The surface this binder covers is made almost entirely of loops, with exposed hydrophobic side chains among prolines, glycines and a few charged residues. It belongs to a DUF2141 domain-containing protein from Bacteroidota, and the sequence used here may be just one domain of that protein.

Target: MKNNKMLTPIITAFICLFSLSAKTQVFEIEISDIRINKGEVKVAIFNSEKDWLENPYRTLTFDSTEKSKVISFDIPYGIYAVSIYQDTNGNDELDTNFLGIPKEPIAFGNNYKPFGKPDFKSAAIEFRSNYKIPVLKLYTIL

The binder is a 114-residue nanobody (VHH), numbered sequentially along its chain rather than by an antibody scheme.

Starting design: QVQLQESGGGLVQAGGSLRLSCAASGSTINNDYVGWYRQAPGKQREFVAISGFLKPVYAGSVKGRFTISRDNAKNTVYLQMNSLEPEDTAVYYCNVLSPSGSYWGQGTQVTVSA

Predicted starting complex, target first:
Amino acid sequence: MKNNKMLTPIITAFICLFSLSAKTQVFEIEISDIRINKGEVKVAIFNSEKDWLENPYRTLTFDSTEKSKVISFDIPYGIYAVSIYQDTNGNDELDTNFLGIPKEPIAFGNNYKPFGKPDFKSAAIEFRSNYKIPVLKLYTIL
Amino acid sequence: QVQLQESGGGLVQAGGSLRLSCAASGSTINNDYVGWYRQAPGKQREFVAISGFLKPVYAGSVKGRFTISRDNAKNTVYLQMNSLEPEDTAVYYCNVLSPSGSYWGQGTQVTVSA
Repeated sequence: MKNNKMLTPIITAFICLFSLSAKTQVFEIEISDIRINKGEVKVAIFNSEKDWLENPYRTLTFDSTEKSKVISFDIPYGIYAVSIYQDTNGNDELDTNFLGIPKEPIAFGNNYKPFGKPDFKSAAIEFRSNYKIPVLKLYTIL
Repeated sequence: QVQLQESGGGLVQAGGSLRLSCAASGSTINNDYVGWYRQAPGKQREFVAISGFLKPVYAGSVKGRFTISRDNAKNTVYLQMNSLEPEDTAVYYCNVLSPSGSYWGQGTQVTVSA
């Protein structure tokens, strides 16, 4: 509580805000073109542009035993940008060349293929009641 | 198609700081590779910093002292230069690499006195 002394309506509003904690739904993504047995696939989702590619909202890692896999997050409806890479040398980082260009397979929401710096909006998927599971295809730049 | 204008250079004592700016016009550079190079008298142009896909990359001689950044709303790239040394004296050039080509500014002089 801040020192503003707005007690009675705020206490009721706080209770209502806690009861308004967003219901989660199953946000599913199919990831394809996985290089089988060539390192773990790492998925990150972001719920704000300021956090894009720095502070993920949720992450998930899975083994590359299949060429395609459906993964899920239990999250509320909203807008989420998706980044994916396959960690082919097992160092838990996206490897790049000396210009910072990724050397490992990557994907973004909407199958967005940036030339350089990726932007949040282009990778952002709207998750709502009519949501259809997208297929995001791994690719290499180099 | 991209025109670049550097600014923010000048004379500074060793240990001081400067911030270089590179304002782009003609096209947005938000999703391009952007970088800084420098050329000291009698030397070849050398790499300083680049920002492109994810993390910036720096030349070893400036790592930890220089920081590249962008302001997408202003279509502008910055180089924050801290702990400047006389060896940092050079003309600093902004570079943009886009699908349409590589573009250079005219340069801004940085002079670091002992």

All structures and changes in binding described here are predictions, not measurements. Each candidate carries substitutions in the nanobody and is compared with the parent sequence, meaning the best design up to that point.

## Candidate 1: Y33L

Y33, in CDR1, lies against target I101, F115 and G116 and hydrogen-bonds to the F115 backbone. How does Y33L compare with the parent sequence?

Result: It is predicted to do far worse. No reliable bound structure emerges. Leucine is shorter and its side chain cannot hydrogen-bond, so it probably fails to secure this target loop.

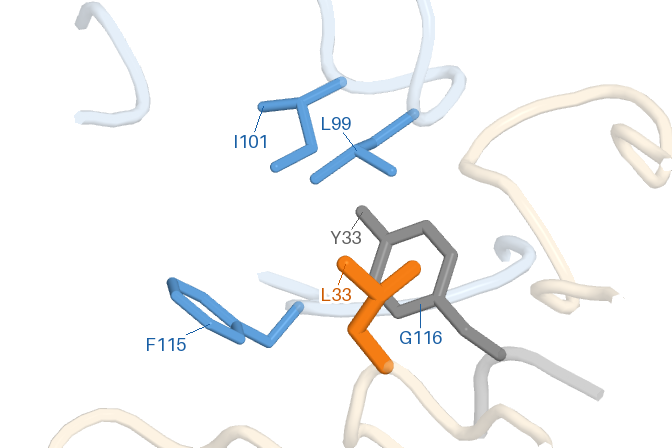
Y33L near target L99, I101, F115 and G116, with the old side chain in gray, the new one in orange and target residues in blue. Dashes in these pictures mark polar contacts in a single prediction; the description keeps to bonds found in a majority of the models.

## Candidate 2: F53T

F53, in CDR2, nestles among target P102, I106, F108, P114, G116, P118 and I141. Is F53T going to bind worse?

Result: Yes, far worse in the prediction. The complex cannot be modelled with confidence. A small, polar threonine likely leaves much of this hydrophobic hollow empty.

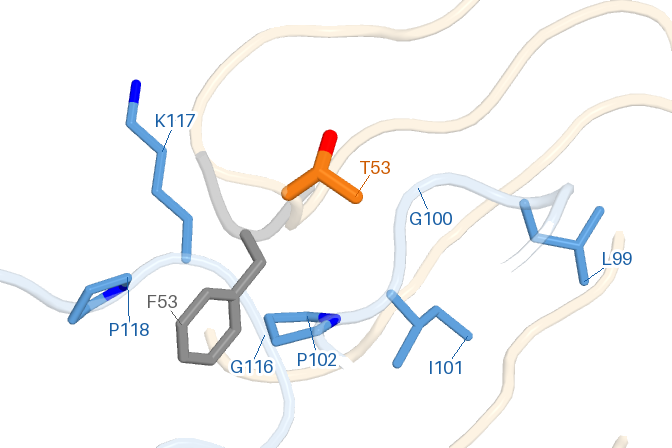
F53T with target L99, G100, I101, P102, G116, K117 and P118.

## Candidate 3: G52A and V57T

In CDR2, G52 only grazes target G116 and K117, while V57 rests on target F98. Would G52A and V57T together disrupt binding?

Result: No, predicted binding improves, and this becomes the parent sequence. A52 packs against target L99, which binder I50 lets go of, and binder F53 picks up target G100. T57 hydrogen-bonds to the target F98 backbone, something valine's side chain cannot do. Either the added methyl or the added hydroxyl could help, but neither is tested alone.

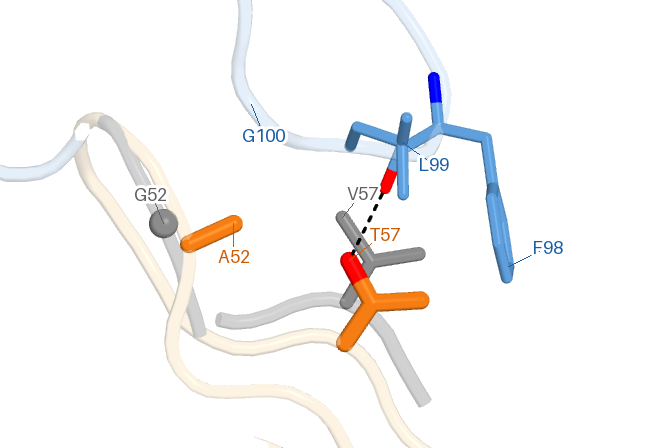
G52A and V57T beside target F98, L99 and G100.

## Candidate 4: S98T

The binder's S98, in CDR3, just brushes target F115. If you were choosing a variant to order, would S98T be better or worse than the parent sequence?

Result: Worse, as computed binding drops. Threonine makes the same glancing contact, and binder F53 loses target G100. The branched side chain might nudge the loops, but the contacts offer no clear explanation.

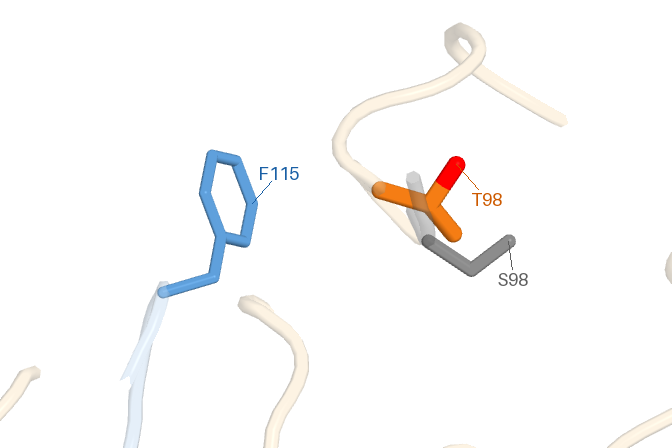
S98T next to target F115.

## Candidate 5: N31K

N31, in CDR1, pairs its backbone with that of target G116 and K117. Its side chain hydrogen-bonds to the K117 backbone and to target D119. Should N31K count as a gain of binding?

Result: No, it is expected to lose binding. Lysine keeps the backbone pairing and forms a salt bridge with D119, but gives up the side-chain bond to K117. An exposed salt bridge often yields little, since both charges are already comfortable in water, though that alone does not explain a loss.

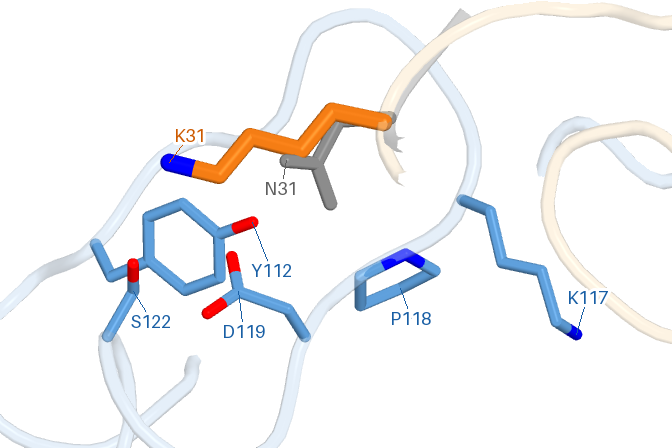
N31K among target Y112, K117, P118, D119 and S122.

## Candidate 6: K55D

K55, in CDR2, has no lasting contact with the target. True or false: K55D strengthens binding?

Result: False, and the predicted loss is large. Aspartate makes no stable contact either, yet the interface shifts. Binder N31 loses its backbone pairing with target K117, A52 moves from target L99 to G100, and F53 loses G100. Binder I50 and L97 gain target L99 and F115, respectively. The charge reversal may act indirectly, through loop shape or longer-range electrostatics.

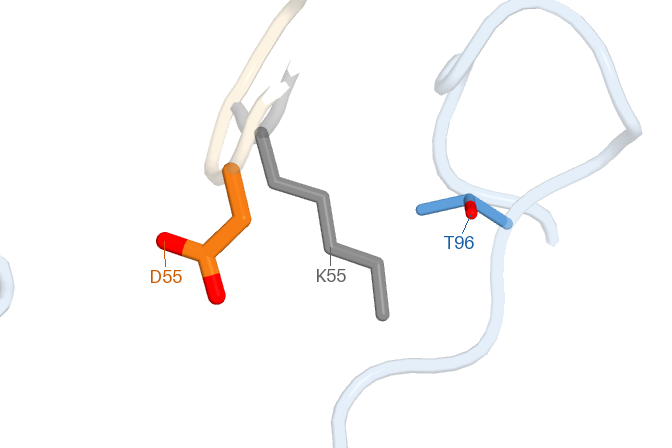
K55D shown with target T96.

## Candidate 7: Y33R

Binder Y33 still touches target I101, F115 and G116 and bonds to the F115 backbone. How does Y33R measure up against the parent sequence?

Result: It probably outperforms it, and is carried forward. Arginine keeps the packing on I101 and F115 as well as the hydrogen bond, which suits a side chain with a long nonpolar stem and a donor at its tip.

Nearby, binder A52 trades its contact with target L99 for a backbone hydrogen bond to target K117, and F53 loses target G100. Binder I50 regains L99, and L97 reaches F115. The flexible arginine may let the two proteins settle together more snugly.

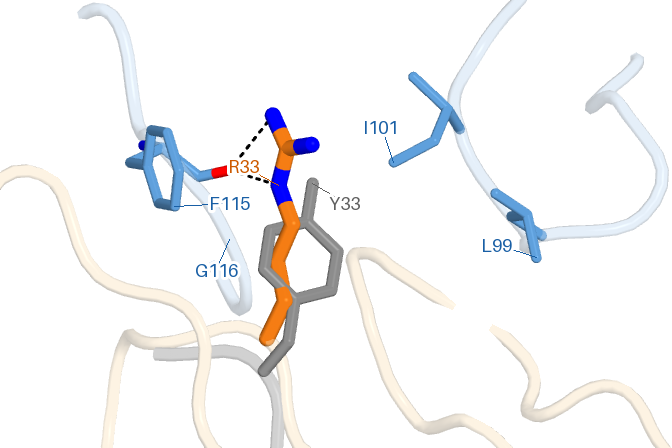
Y33R against target L99, I101, F115 and G116.

## Candidate 8: N31W

Binder N31 continues to pair with the target backbone at G116 and K117, with a side-chain bond to the latter. Will N31W bind worse?

Result: Yes, it is predicted to be much worse. No dependable binding arrangement is found. Tryptophan's large double ring may be too bulky for a spot where the two backbones come so close.

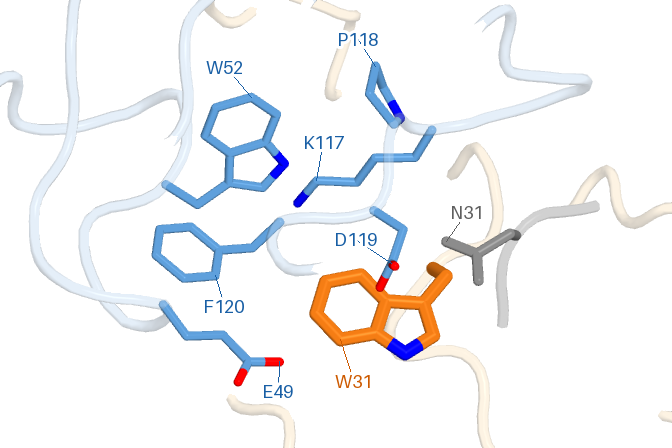
N31W with target E49, W52, K117, P118, D119 and F120.

## Candidate 9: R33I and L54A

R33 packs on target I101 and F115 and bonds to the F115 backbone, while L54, in CDR2, leans on target L94. Would R33I with L54A disrupt binding?

Result: Yes, severely, according to the prediction. I33 retains only the packing on F115, and A54 leaves L94 and scarcely reaches target G100. Both shorter side chains give up contacts, so the loss cannot be assigned to either one.

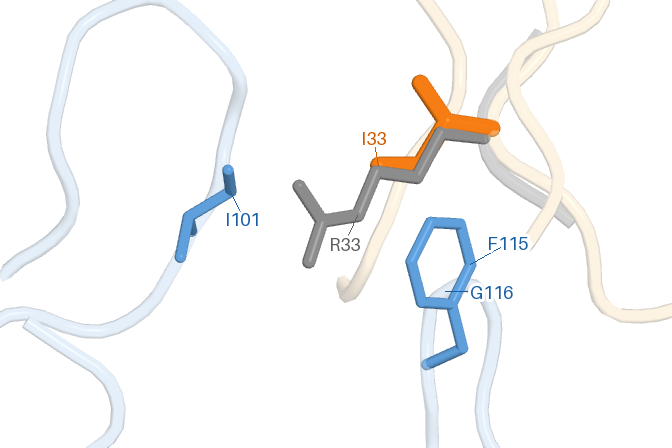
R33I beside target I101, F115 and G116.

## Candidate 10: F53V

Binder F53 now contacts target P102, I106, F108, P114, P118 and I141. Is F53V a better or worse variant to order?

Result: Far worse, with a steep fall in predicted binding. The model finds no convincing complex. Valine is hydrophobic but about the size of threonine, which suggests that this hollow needs bulk as well as a nonpolar surface.

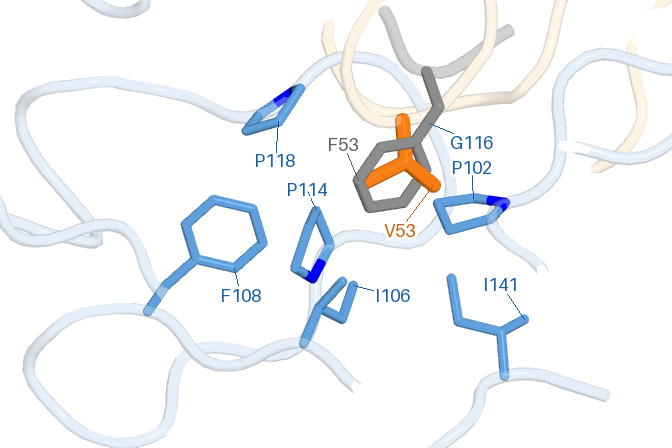
F53V facing target P102, I106, F108, P114, G116, P118 and I141.

## Candidate 11: D32R and F53G

D32, in CDR1, lightly touches target G116 and K117, and binder F53 fills its hydrophobic hollow. Do D32R and F53G together gain binding?

Result: No, they are predicted to lose a great deal, and the binder's placement becomes uncertain. Given the other substitutions at 53, removing the ring could be enough to explain this. The effect of D32R by itself is unknown.

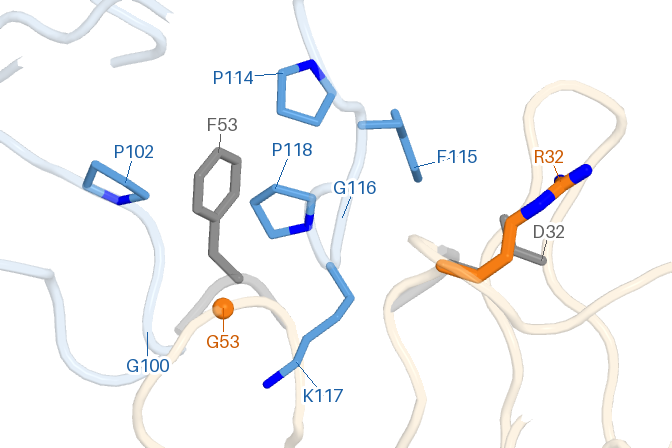
F53G and D32R laid onto the parent's pose, with target G100, P102, P114, F115, G116, K117 and P118.

## Candidate 12: L54F

Binder L54 rests against target L94. True or false: L54F strengthens binding?

Result: True, computed binding improves, and this is the new parent sequence. F54 keeps L94 and extends to target L53, P102, F108 and P118. Its neighbour, binder F53, leaves target I106, F108 and P118 and takes up I101 and F115, while A52 gains target G100. The adjacent rings appear to share the hydrophobic surface, covering it more fully than phenylalanine and leucine can.

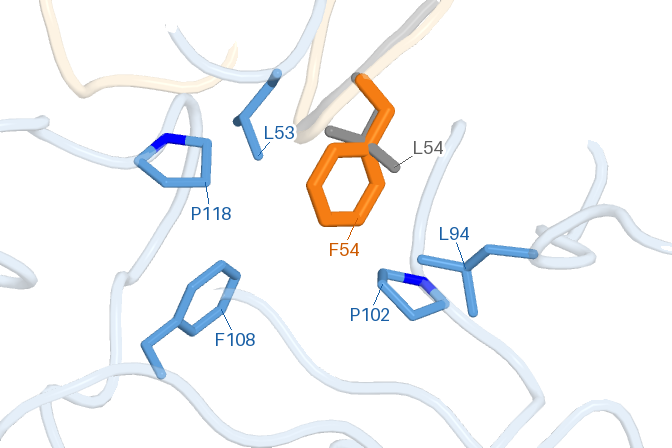
L54F among target L53, L94, P102, F108 and P118.

## Candidate 13: R33F and F53M

R33 holds target I101 and F115, including the hydrogen bond to the F115 backbone. Binder F53 touches target I101, P102, P114, F115, G116 and I141. How does R33F with F53M fare against the parent sequence?

Result: It is expected to fall far short. F33 packs on I101, F115 and G116 but cannot make the hydrogen bond. M53 loses I101 and F115, and the backbone bond between binder A52 and target K117 disappears. The missing donor and the missing ring at 53 are both plausible causes.

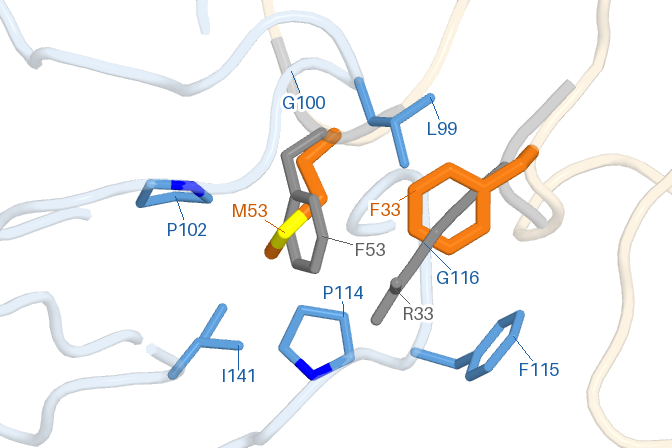
F53M and R33F with target L99, G100, P102, P114, F115, G116 and I141.

## Candidate 14: R33Y

With binder R33 packed on target I101 and F115 and bonded to the F115 backbone, would going back to tyrosine, R33Y, bind worse?

Result: Yes, by a wide predicted margin. Tyrosine preserves those contacts and adds target G116, but binder A52 loses its backbone bond to target K117. Binder F53 also slides from I101 and F115 back to target F108 and P118. The A52 bond appears with Y33R and vanishes on reversal, suggesting that arginine helps by allowing CDR2 to seat well.

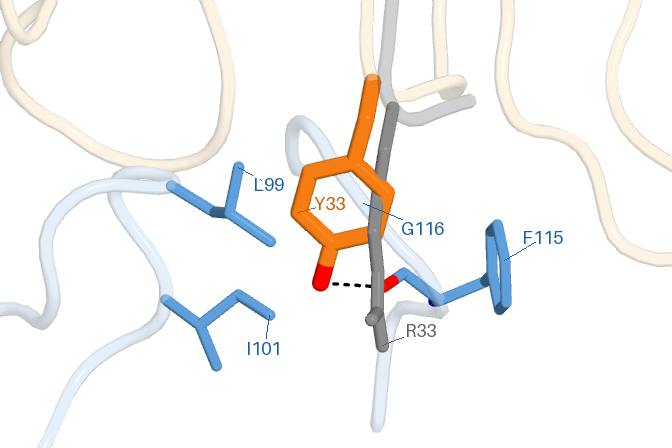
R33Y near target L99, I101, F115 and G116.

## Candidate 15: N31F

Binder N31 has its backbone pairing with target G116 and K117, plus its side-chain bond to the K117 backbone. Would N31F disrupt binding?

Result: No, predicted binding is about the same, and the parent sequence stays. Phenylalanine keeps the backbone pairing and packs on target D119. The side-chain bond therefore seems dispensable, and its loss is unlikely to be the whole reason lysine does worse.

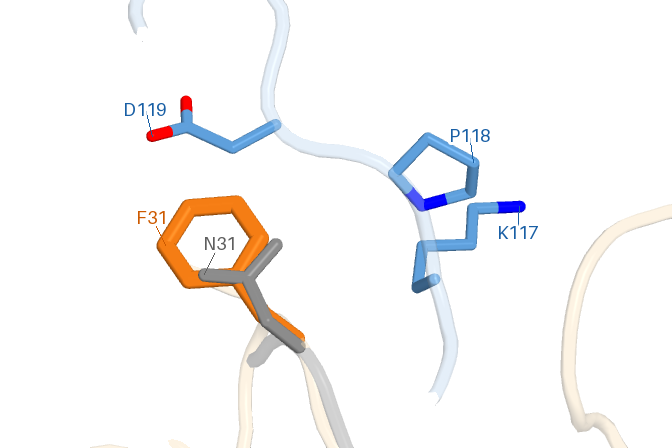
N31F beside target K117, P118 and D119.

## What this target wants

The best design overall is candidate 12, which carries Y33R, G52A, L54F and V57T. It is predicted to bind far better than the starting design, with a confidently modelled interface.

Final design: QVQLQESGGGLVQAGGSLRLSCAASGSTINNDRVGWYRQAPGKQREFVAISAFFKPTYAGSVKGRFTISRDNAKNTVYLQMNSLEPEDTAVYYCNVLSPSGSYWGQGTQVTVSA

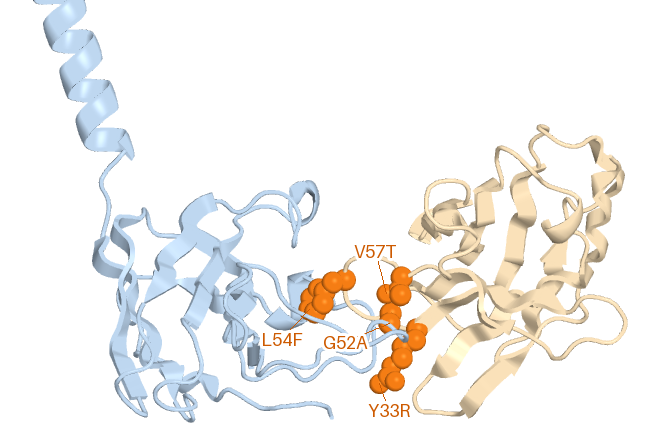
The final complex, with the target in pale blue, the binder in pale orange and side chains that differ from the start as orange spheres.

The predictions favor phenylalanines at binder positions 53 and 54, covering the target's hydrophobic surface around L94, P102, F108, P114 and P118. At 33 they favor arginine, which lies along target I101 and F115 and donates a hydrogen bond to the F115 backbone.

Binder residues 31 and 52 hold the target's G116–K117 stretch through backbone hydrogen bonds. Asparagine or phenylalanine suits 31, while alanine at 52 and threonine at 57 are supported only as a pair. Around this core, binder I50 and T57 rest on target L99 and F98, framework R70 on target K117, and CDR3's L97 and P99 on target F115.

The predictions argue against small side chains at binder position 53, purely hydrophobic ones or a return to tyrosine at 33, and lysine or tryptophan at 31. They also favor keeping the binder's K55 over aspartate and S98 over threonine, even though these residues have little or no contact with the target.